# Mutating a minibinder against a Mesorhizobium tetratricopeptide repeat protein

Target, a tetratricopeptide repeat protein from an unclassified Mesorhizobium: MLGVEKEVKAHPDNATALCYGATMLAEIGEIERALSWASRAEMFAGDNIAVQYNIGCFYAKLGKTEQAIDCLERQLTASHAYLILRMPWMRRDSDLDSLRAHPHYVALVHRIEAQIAATGARMSAGHEESEATTLNMKPGK

Starting minibinder, 64 residues: SNLRIKGAKIALVERPDGKIVKVLAVLLQNPETGEYVEVEIIIRSREELYDAVVAVLRVMRAQQ

Folding the sequences together gives this model.
């Protein structure tokens, strides 16, 4: 935590460090500070999709469902190469467990899967899998 | 070519033997091909986690 605090002090707009700091503060029970740092991370994250994903996970762990989904929606702007790697991770990430049944999250996952499948179809004679497969995975598996 | 760190995430992962371990999942990109790979570093203590996060932040700054 000390090294992260030094980075944020020197570079108060470092969204990556702010997000790690928010996660660490929540882990030690400093929730008010954690939320302040997460809000600042959102402010500076811009189009950094890896940071937006991590902020989304932070909010999901705290039960802030709508804020989490808003951050995760930035995944739709990612490249195909990123989404191919990220989608299996999202399926297994237990940080997102509180979102799995939420209609907005289900819709988001379907949109990401459609983007992956559309590009896959152009690269090969594509086959479509059942949409239910991706919503049943847990990150711990 | 040089892989660039694009991000990292602290996660719990189930190993094939059923054990749950904490990892730092590091997202790397090949800048020539745009392809991504993920490397999972097993974290055995809170101290190891903080050291790994600080190391990731230092490397990402050096890449800029």
């Amino acid at each position: 935590m000390l090294g992260v605090e030094k980075e944020v002090k020197a570079h108060p707009d470092n969204a990556t460090a702010l997000c790690y700091g928010a996660t660490m503060l929540a882990e030690i029970g400093e929730i008010e500070r954690a939320l302040s740092w997460a809000s600042r991370a959102e402010m500076f994250a811009g189009d950094n999709i890896a940071v937006q994903y991590n902020i989304g996970c932070f909010y999901a762990k705290l039960g802030k469902t709508e804020q989490a989904i808003d951050c995760l929606e930035r995944q739709l702007t990612a490249s195909h190469a990123y989404l191919i790697l990220r989608m299996p991770w999202m399926r297994r990430d237990s940080d997102l467990d509180s979102l799995r049944a939420h209609p907005h999250y289900v819709a988001l996952v379907h949109r990401i899967e459609a983007q992956i499948a559309a590009t896959g179809a152009r690269m090969s004679a594509g086959h479509e899998e059942s949409e239910a497969t991706t919503l049943n995975m847990k990150p711990g598996k | 070519s040089n892989l660039r760190i694009k991000g990292a995430k602290i996660a719990l992962v189930e190993r094939p033997d059923g054990k749950i371990v904490k990892v730092l999942a590091v997202l790397l990109q090949n800048p020539e091909t745009g392809e991504y790979v993920e490397v999972e570093i097993i974290i055995r203590s809170r101290e190891e986690l903080y050291d790994a996060v600080v190391a990731v932040l230092r490397v990402m700054r050096a890449q800029q």

The site was largely helical. The binder's first strand ran past target Y20 and N54 and reached the acidic pair D93 and D95. Its second and third strands covered target Y82, L85 and W89, while its helix lay against the target's N-terminal region, including T16, Y20 and M24.

Nothing was measured in a lab: the structures and the effect of every mutation were computed.

## The helix and first strand

Step 1, L57F, was predicted to be far worse than the starting design. The leucine, on the binder helix, had rested against target T16, A17 and Y20. With phenylalanine, the binder could not be placed reliably, which suggested that the ring was too bulky for this spot.

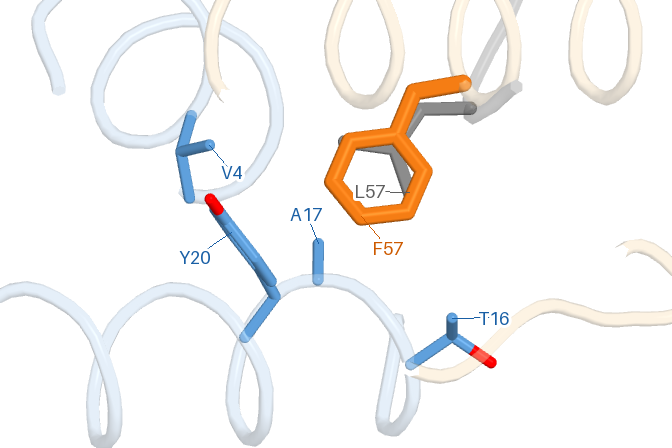
L57F near target V4, T16, A17 and Y20, with the old side chain in gray, the new one in orange and target residues in blue. In every panel, a dashed line is a polar contact in that particular model; the text goes by what most predictions agree on, which may be fewer bonds.

In step 2, the computed binding outcome for I10F, again relative to the start, was a loss. This first-strand isoleucine had only grazed target T23 and D95, yet the mutant had no dependable binding arrangement. Such light contacts did not explain the result.

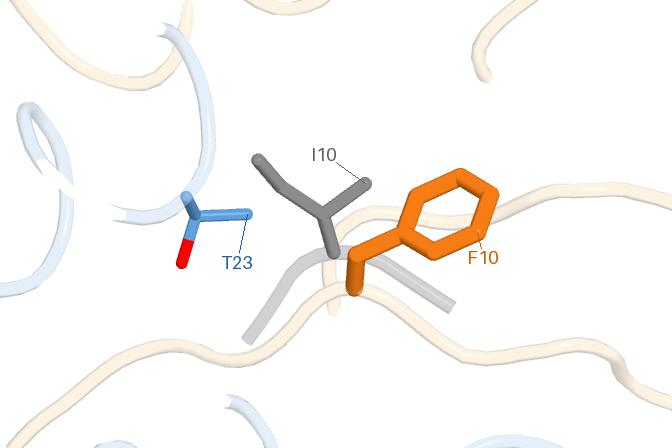
I10F beside target T23.

The short version for step 3, L12K: far better predicted binding. On the first strand, the leucine's faint contact with target G140 gave way to a faint lysine contact with target S94, and binder Y50 picked up target M1. A positive charge may have suited the loop around S94, which is flanked by D93 and D95, although the lysine showed no salt bridge. The L12K variant became the working design.

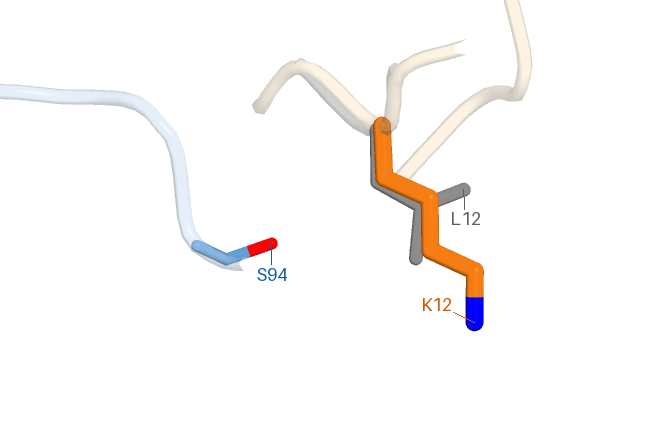
L12K beside target S94.

Step 4, A8L, was predicted to leave a far poorer binder than the working design. The alanine's backbone, in the first strand, had hydrogen bonded to target Y20 and N54. Leucine pressed against target T16 and Y20 but kept only the N54 bond. Binder M60 gained contact with target T16, while binder L57 lost target Y20 and binder K22 lost its salt bridge to target E27. The larger side chain seemed to wedge neighbouring contacts apart.

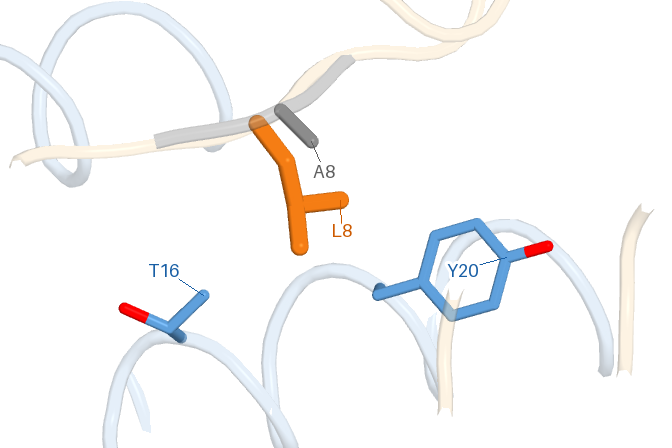
A8L with target T16 and Y20.

Step 5 repeated L57F, now alongside K12, and modelled affinity fell sharply. Leucine had been in contact with target E7, T16, A17 and Y20, whereas phenylalanine again gave no trustworthy complex. The gain from K12 evidently did not make the ring tolerable.

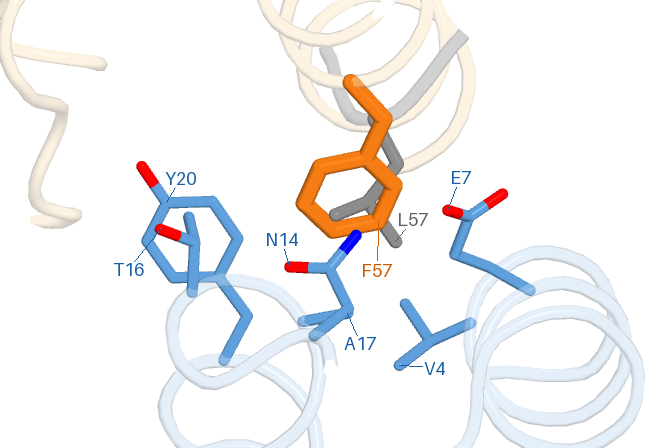
L57F among target E7, T16, A17 and Y20.

Step 6, L57H, was logged as far worse in predicted binding than the working design. The leucine's fit against target E7, T16, A17 and Y20 gave way to an uncertain placement of the binder. Both a polar and a nonpolar ring had now fared badly, so the patch probably preferred leucine's branched aliphatic shape.

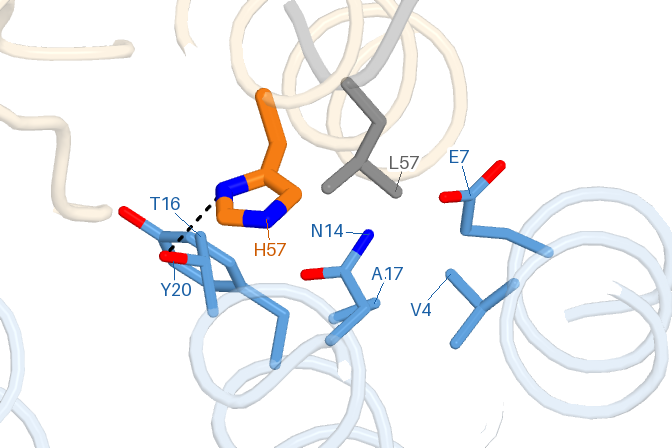
L57H among target E7, T16, A17 and Y20.

## Hydrophobic contacts on the second strand and helix

For step 7, L27F, the expected binding outcome against the working design was a wash. On the second strand, leucine had leaned on target Y82 and L85, and phenylalanine met L85, R86 and W89 instead. The new contacts may have offset the lost one. The working design kept L27.

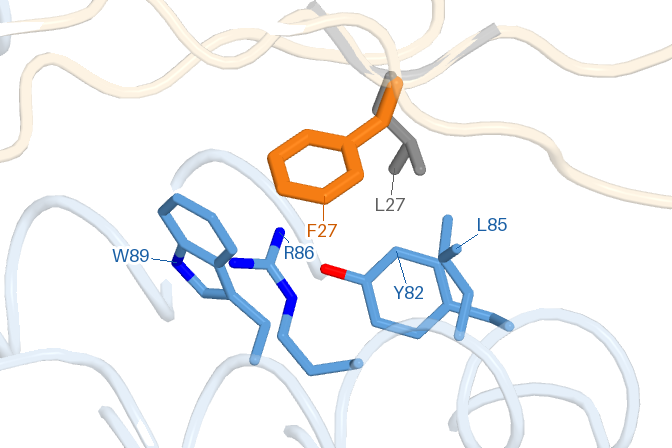
L27F with target Y82, L85, R86 and W89.

Step 8, Y50R, in brief: worse modelled binding. The helix tyrosine had lain against target M1 and M24, but arginine only brushed M1. Methionines pair well with aromatic rings, and a flexible, charged side chain was probably a poor substitute.

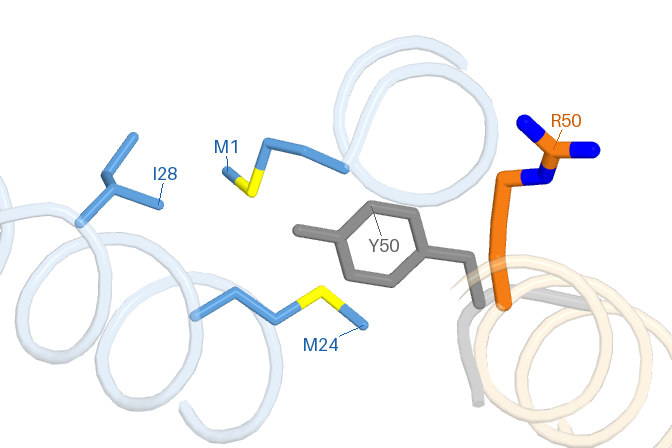
Y50R near target M1, M24 and I28.

## The first strand near target A50 to C57

Against the working design, K9W in step 9 was predicted to make a much poorer binder. The lysine had stretched along target Y53, N54 and C57 and formed salt bridges with D93 and D95. Tryptophan left no reliable bound structure. It both added bulk and removed the charge, and either could have been responsible.

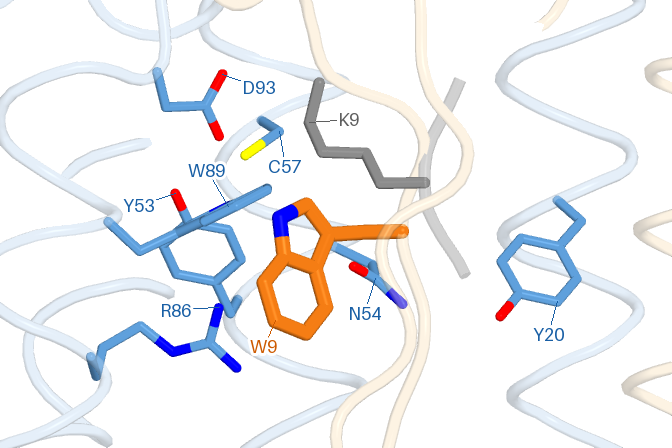
K9W among target Y53, N54, C57, W89 and D93.

Under K9N, step 10, computed affinity dropped steeply, and the binder's position was again unresolved. Asparagine is polar, but it is short and neutral, so it probably could replace neither the lysine's packing nor its pairing with the target aspartates. Excess bulk could not explain this loss.

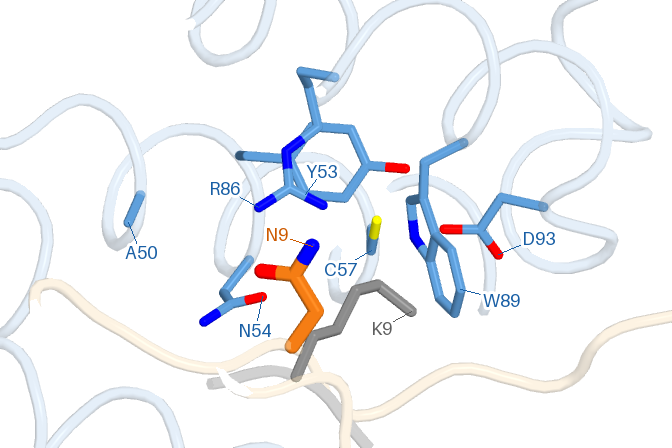
K9N among target A50, Y53, N54, C57 and D93.

Step 11, K9L, also came out far worse than the working design in the prediction. Leucine offered a hydrocarbon surface resembling the lysine's stem, yet no convincing complex emerged. All three replacements lacked a positive charge, which pointed to the salt bridges with target D93 and D95 as the likely requirement.

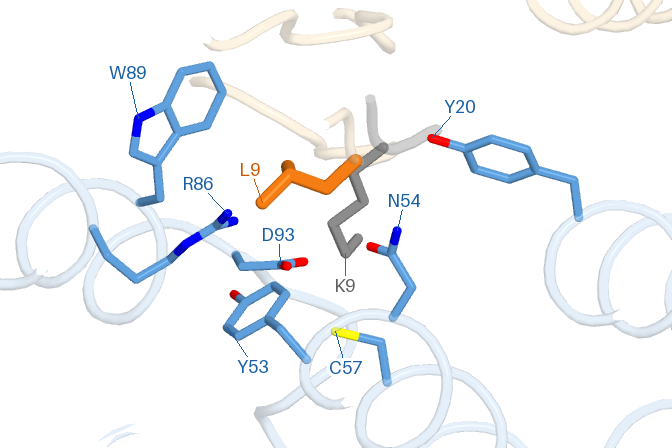
K9L among target Y20, Y53, N54, C57 and D93.

In step 12, the modelled binding outcome for G7S was a large loss relative to the working design. Glycine had only skimmed target Y20 and A50, while serine sat more firmly on A50 and no longer reached Y20. Even a small side chain may have crowded the strand or restricted a backbone shape open to glycine.

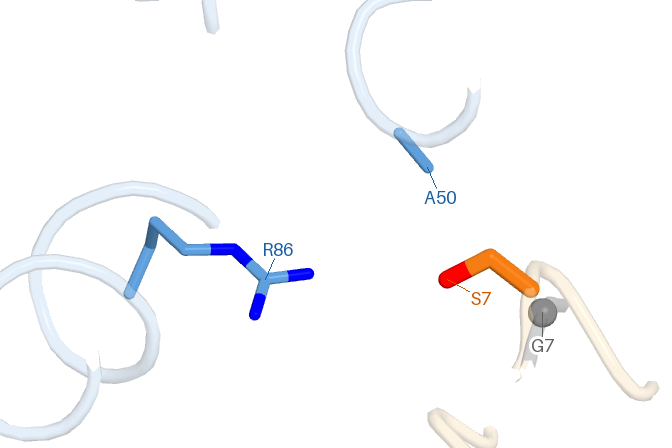
G7S near target A50 and R86.

## The sheet over target Y82 and L85

The short version for step 13, Y36M: binding was predicted to weaken. The third-strand tyrosine had covered target A81, Y82 and L85. Methionine held A81 and Y82 but missed L85, and binder R61 lost a hydrogen bond to target H11. The broad ring appeared to span this helical surface better than a narrow chain.

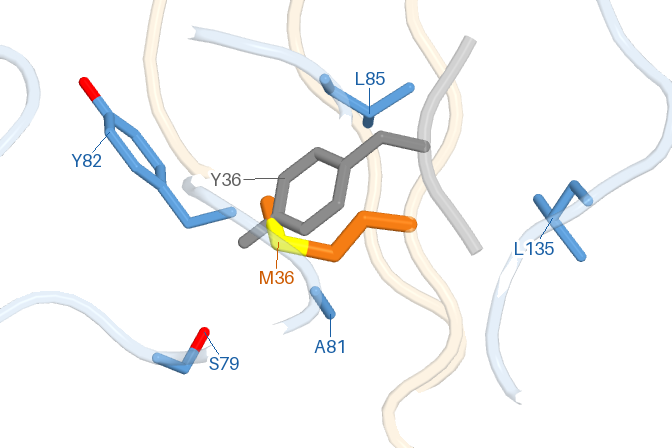
Y36M with target A81, Y82 and L85.

L27V, step 14, was expected to leave a far poorer binder than the working design. Leucine had reached both target Y82 and L85, whereas valine reached only L85. Phenylalanine had also given up Y82, at no apparent cost, so the likely problem was that valine was too short to find compensating contacts.

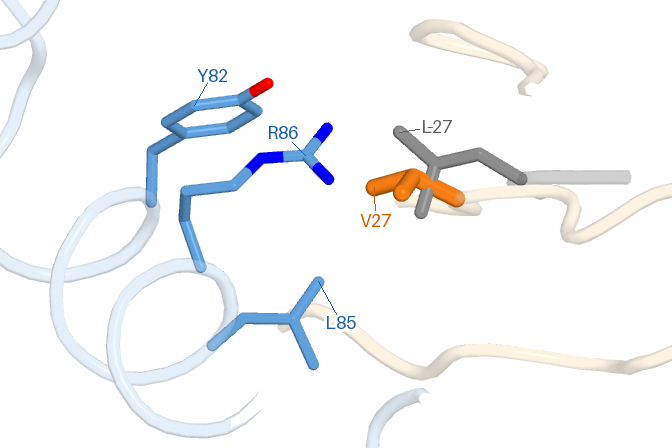
L27V near target Y82, L85 and R86.

## The C-terminal end of the binder helix

Under V59A, step 15, predicted affinity stayed about level. Neither valine nor alanine made lasting contact with the target, which fitted the lack of effect. The working design kept V59.

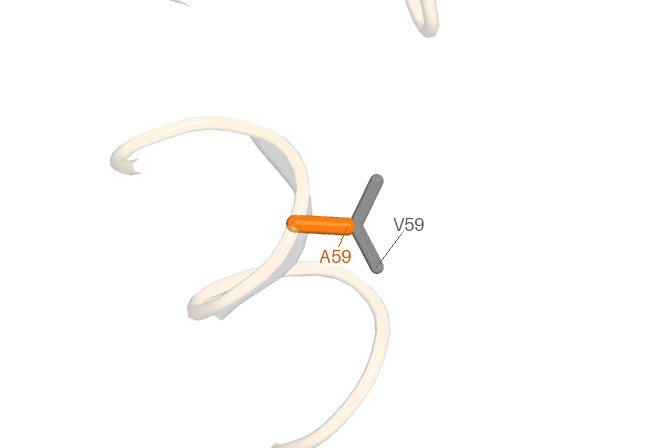
V59A, with no target residue near enough to be drawn.

## The strands beside target Y20 and W89

Step 16, A8G, was logged as better in predicted binding than the working design. Glycine preserved the backbone hydrogen bonds to target Y20 and N54. Binder I10 gained packing against target Y20, although binder L27 lost target L85. Together with A8L, this suggested that less bulk at position 8 let the first strand settle more closely. A8G joined L12K in the working design.

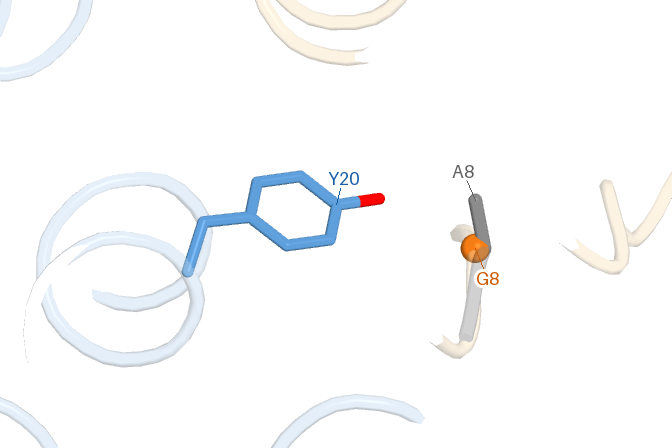
A8G beside target Y20.

For step 17, E38I, the computed binding outcome against that updated design was a gain. Both side chains, on the third strand, lay against target L85 and W89. The glutamate's initial salt bridge to target R92 was already absent, so isoleucine plausibly helped by replacing an unpaired charge on a hydrophobic patch. Binder E14 also gained a backbone hydrogen bond with target R92. E38I was kept.

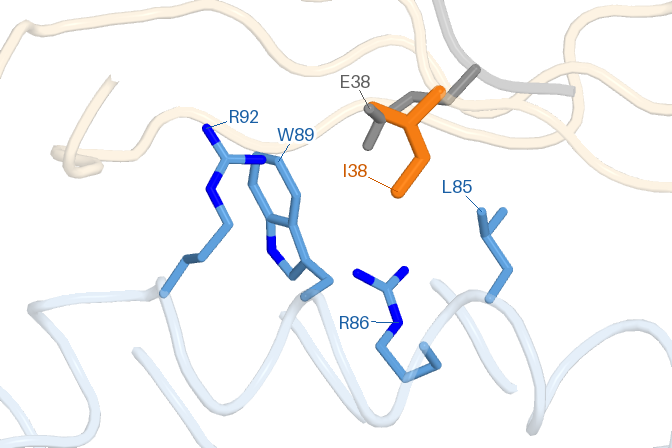
E38I with target L85, R86, W89 and R92.

## The whole interface

The best design carried A8G, L12K and E38I. It was predicted to bind far better than the start, and its interface was modelled with confidence.

Final sequence: SNLRIKGGKIAKVERPDGKIVKVLAVLLQNPETGEYVIVEIIIRSREELYDAVVAVLRVMRAQQ

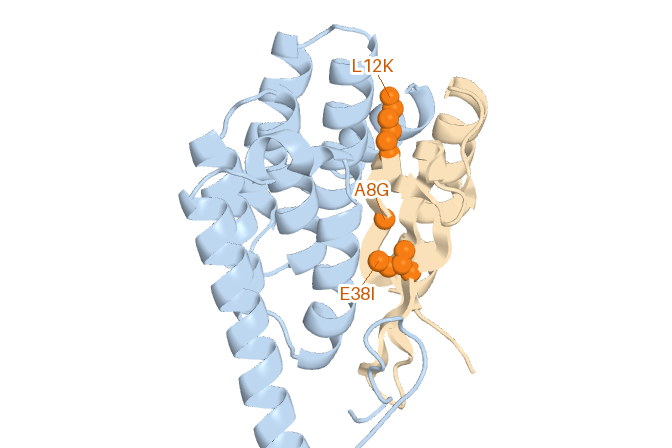
The final complex, with the target in pale blue, the binder in pale orange and the side chains changed from the start as orange spheres.

The predictions favored a first strand lying close to the target, with glycine at binder positions 7 and 8 and backbone hydrogen bonds to target Y20 and N54. They favored lysine at position 9, long and positive enough to pair with target D93 and D95. Lysine was also preferred at position 12, whose backbone bonded to target S94 in the final model.

Around that strand, the preference was for well-fitted hydrophobic side chains. Binder L57 suited target T16, A17 and Y20, and binder I38 suited target L85 and W89. Position 27 did best with leucine or the larger phenylalanine. Tyrosine was favored at position 36, over target A81, Y82 and L85, and at position 50, against target M1 and M24.

On the binder, the predictions argued against rings at 10 or 57, added bulk at 7 or 8, a neutral residue at 9, a shorter side chain at 27, and trading the tyrosines at 36 and 50 for flexible chains.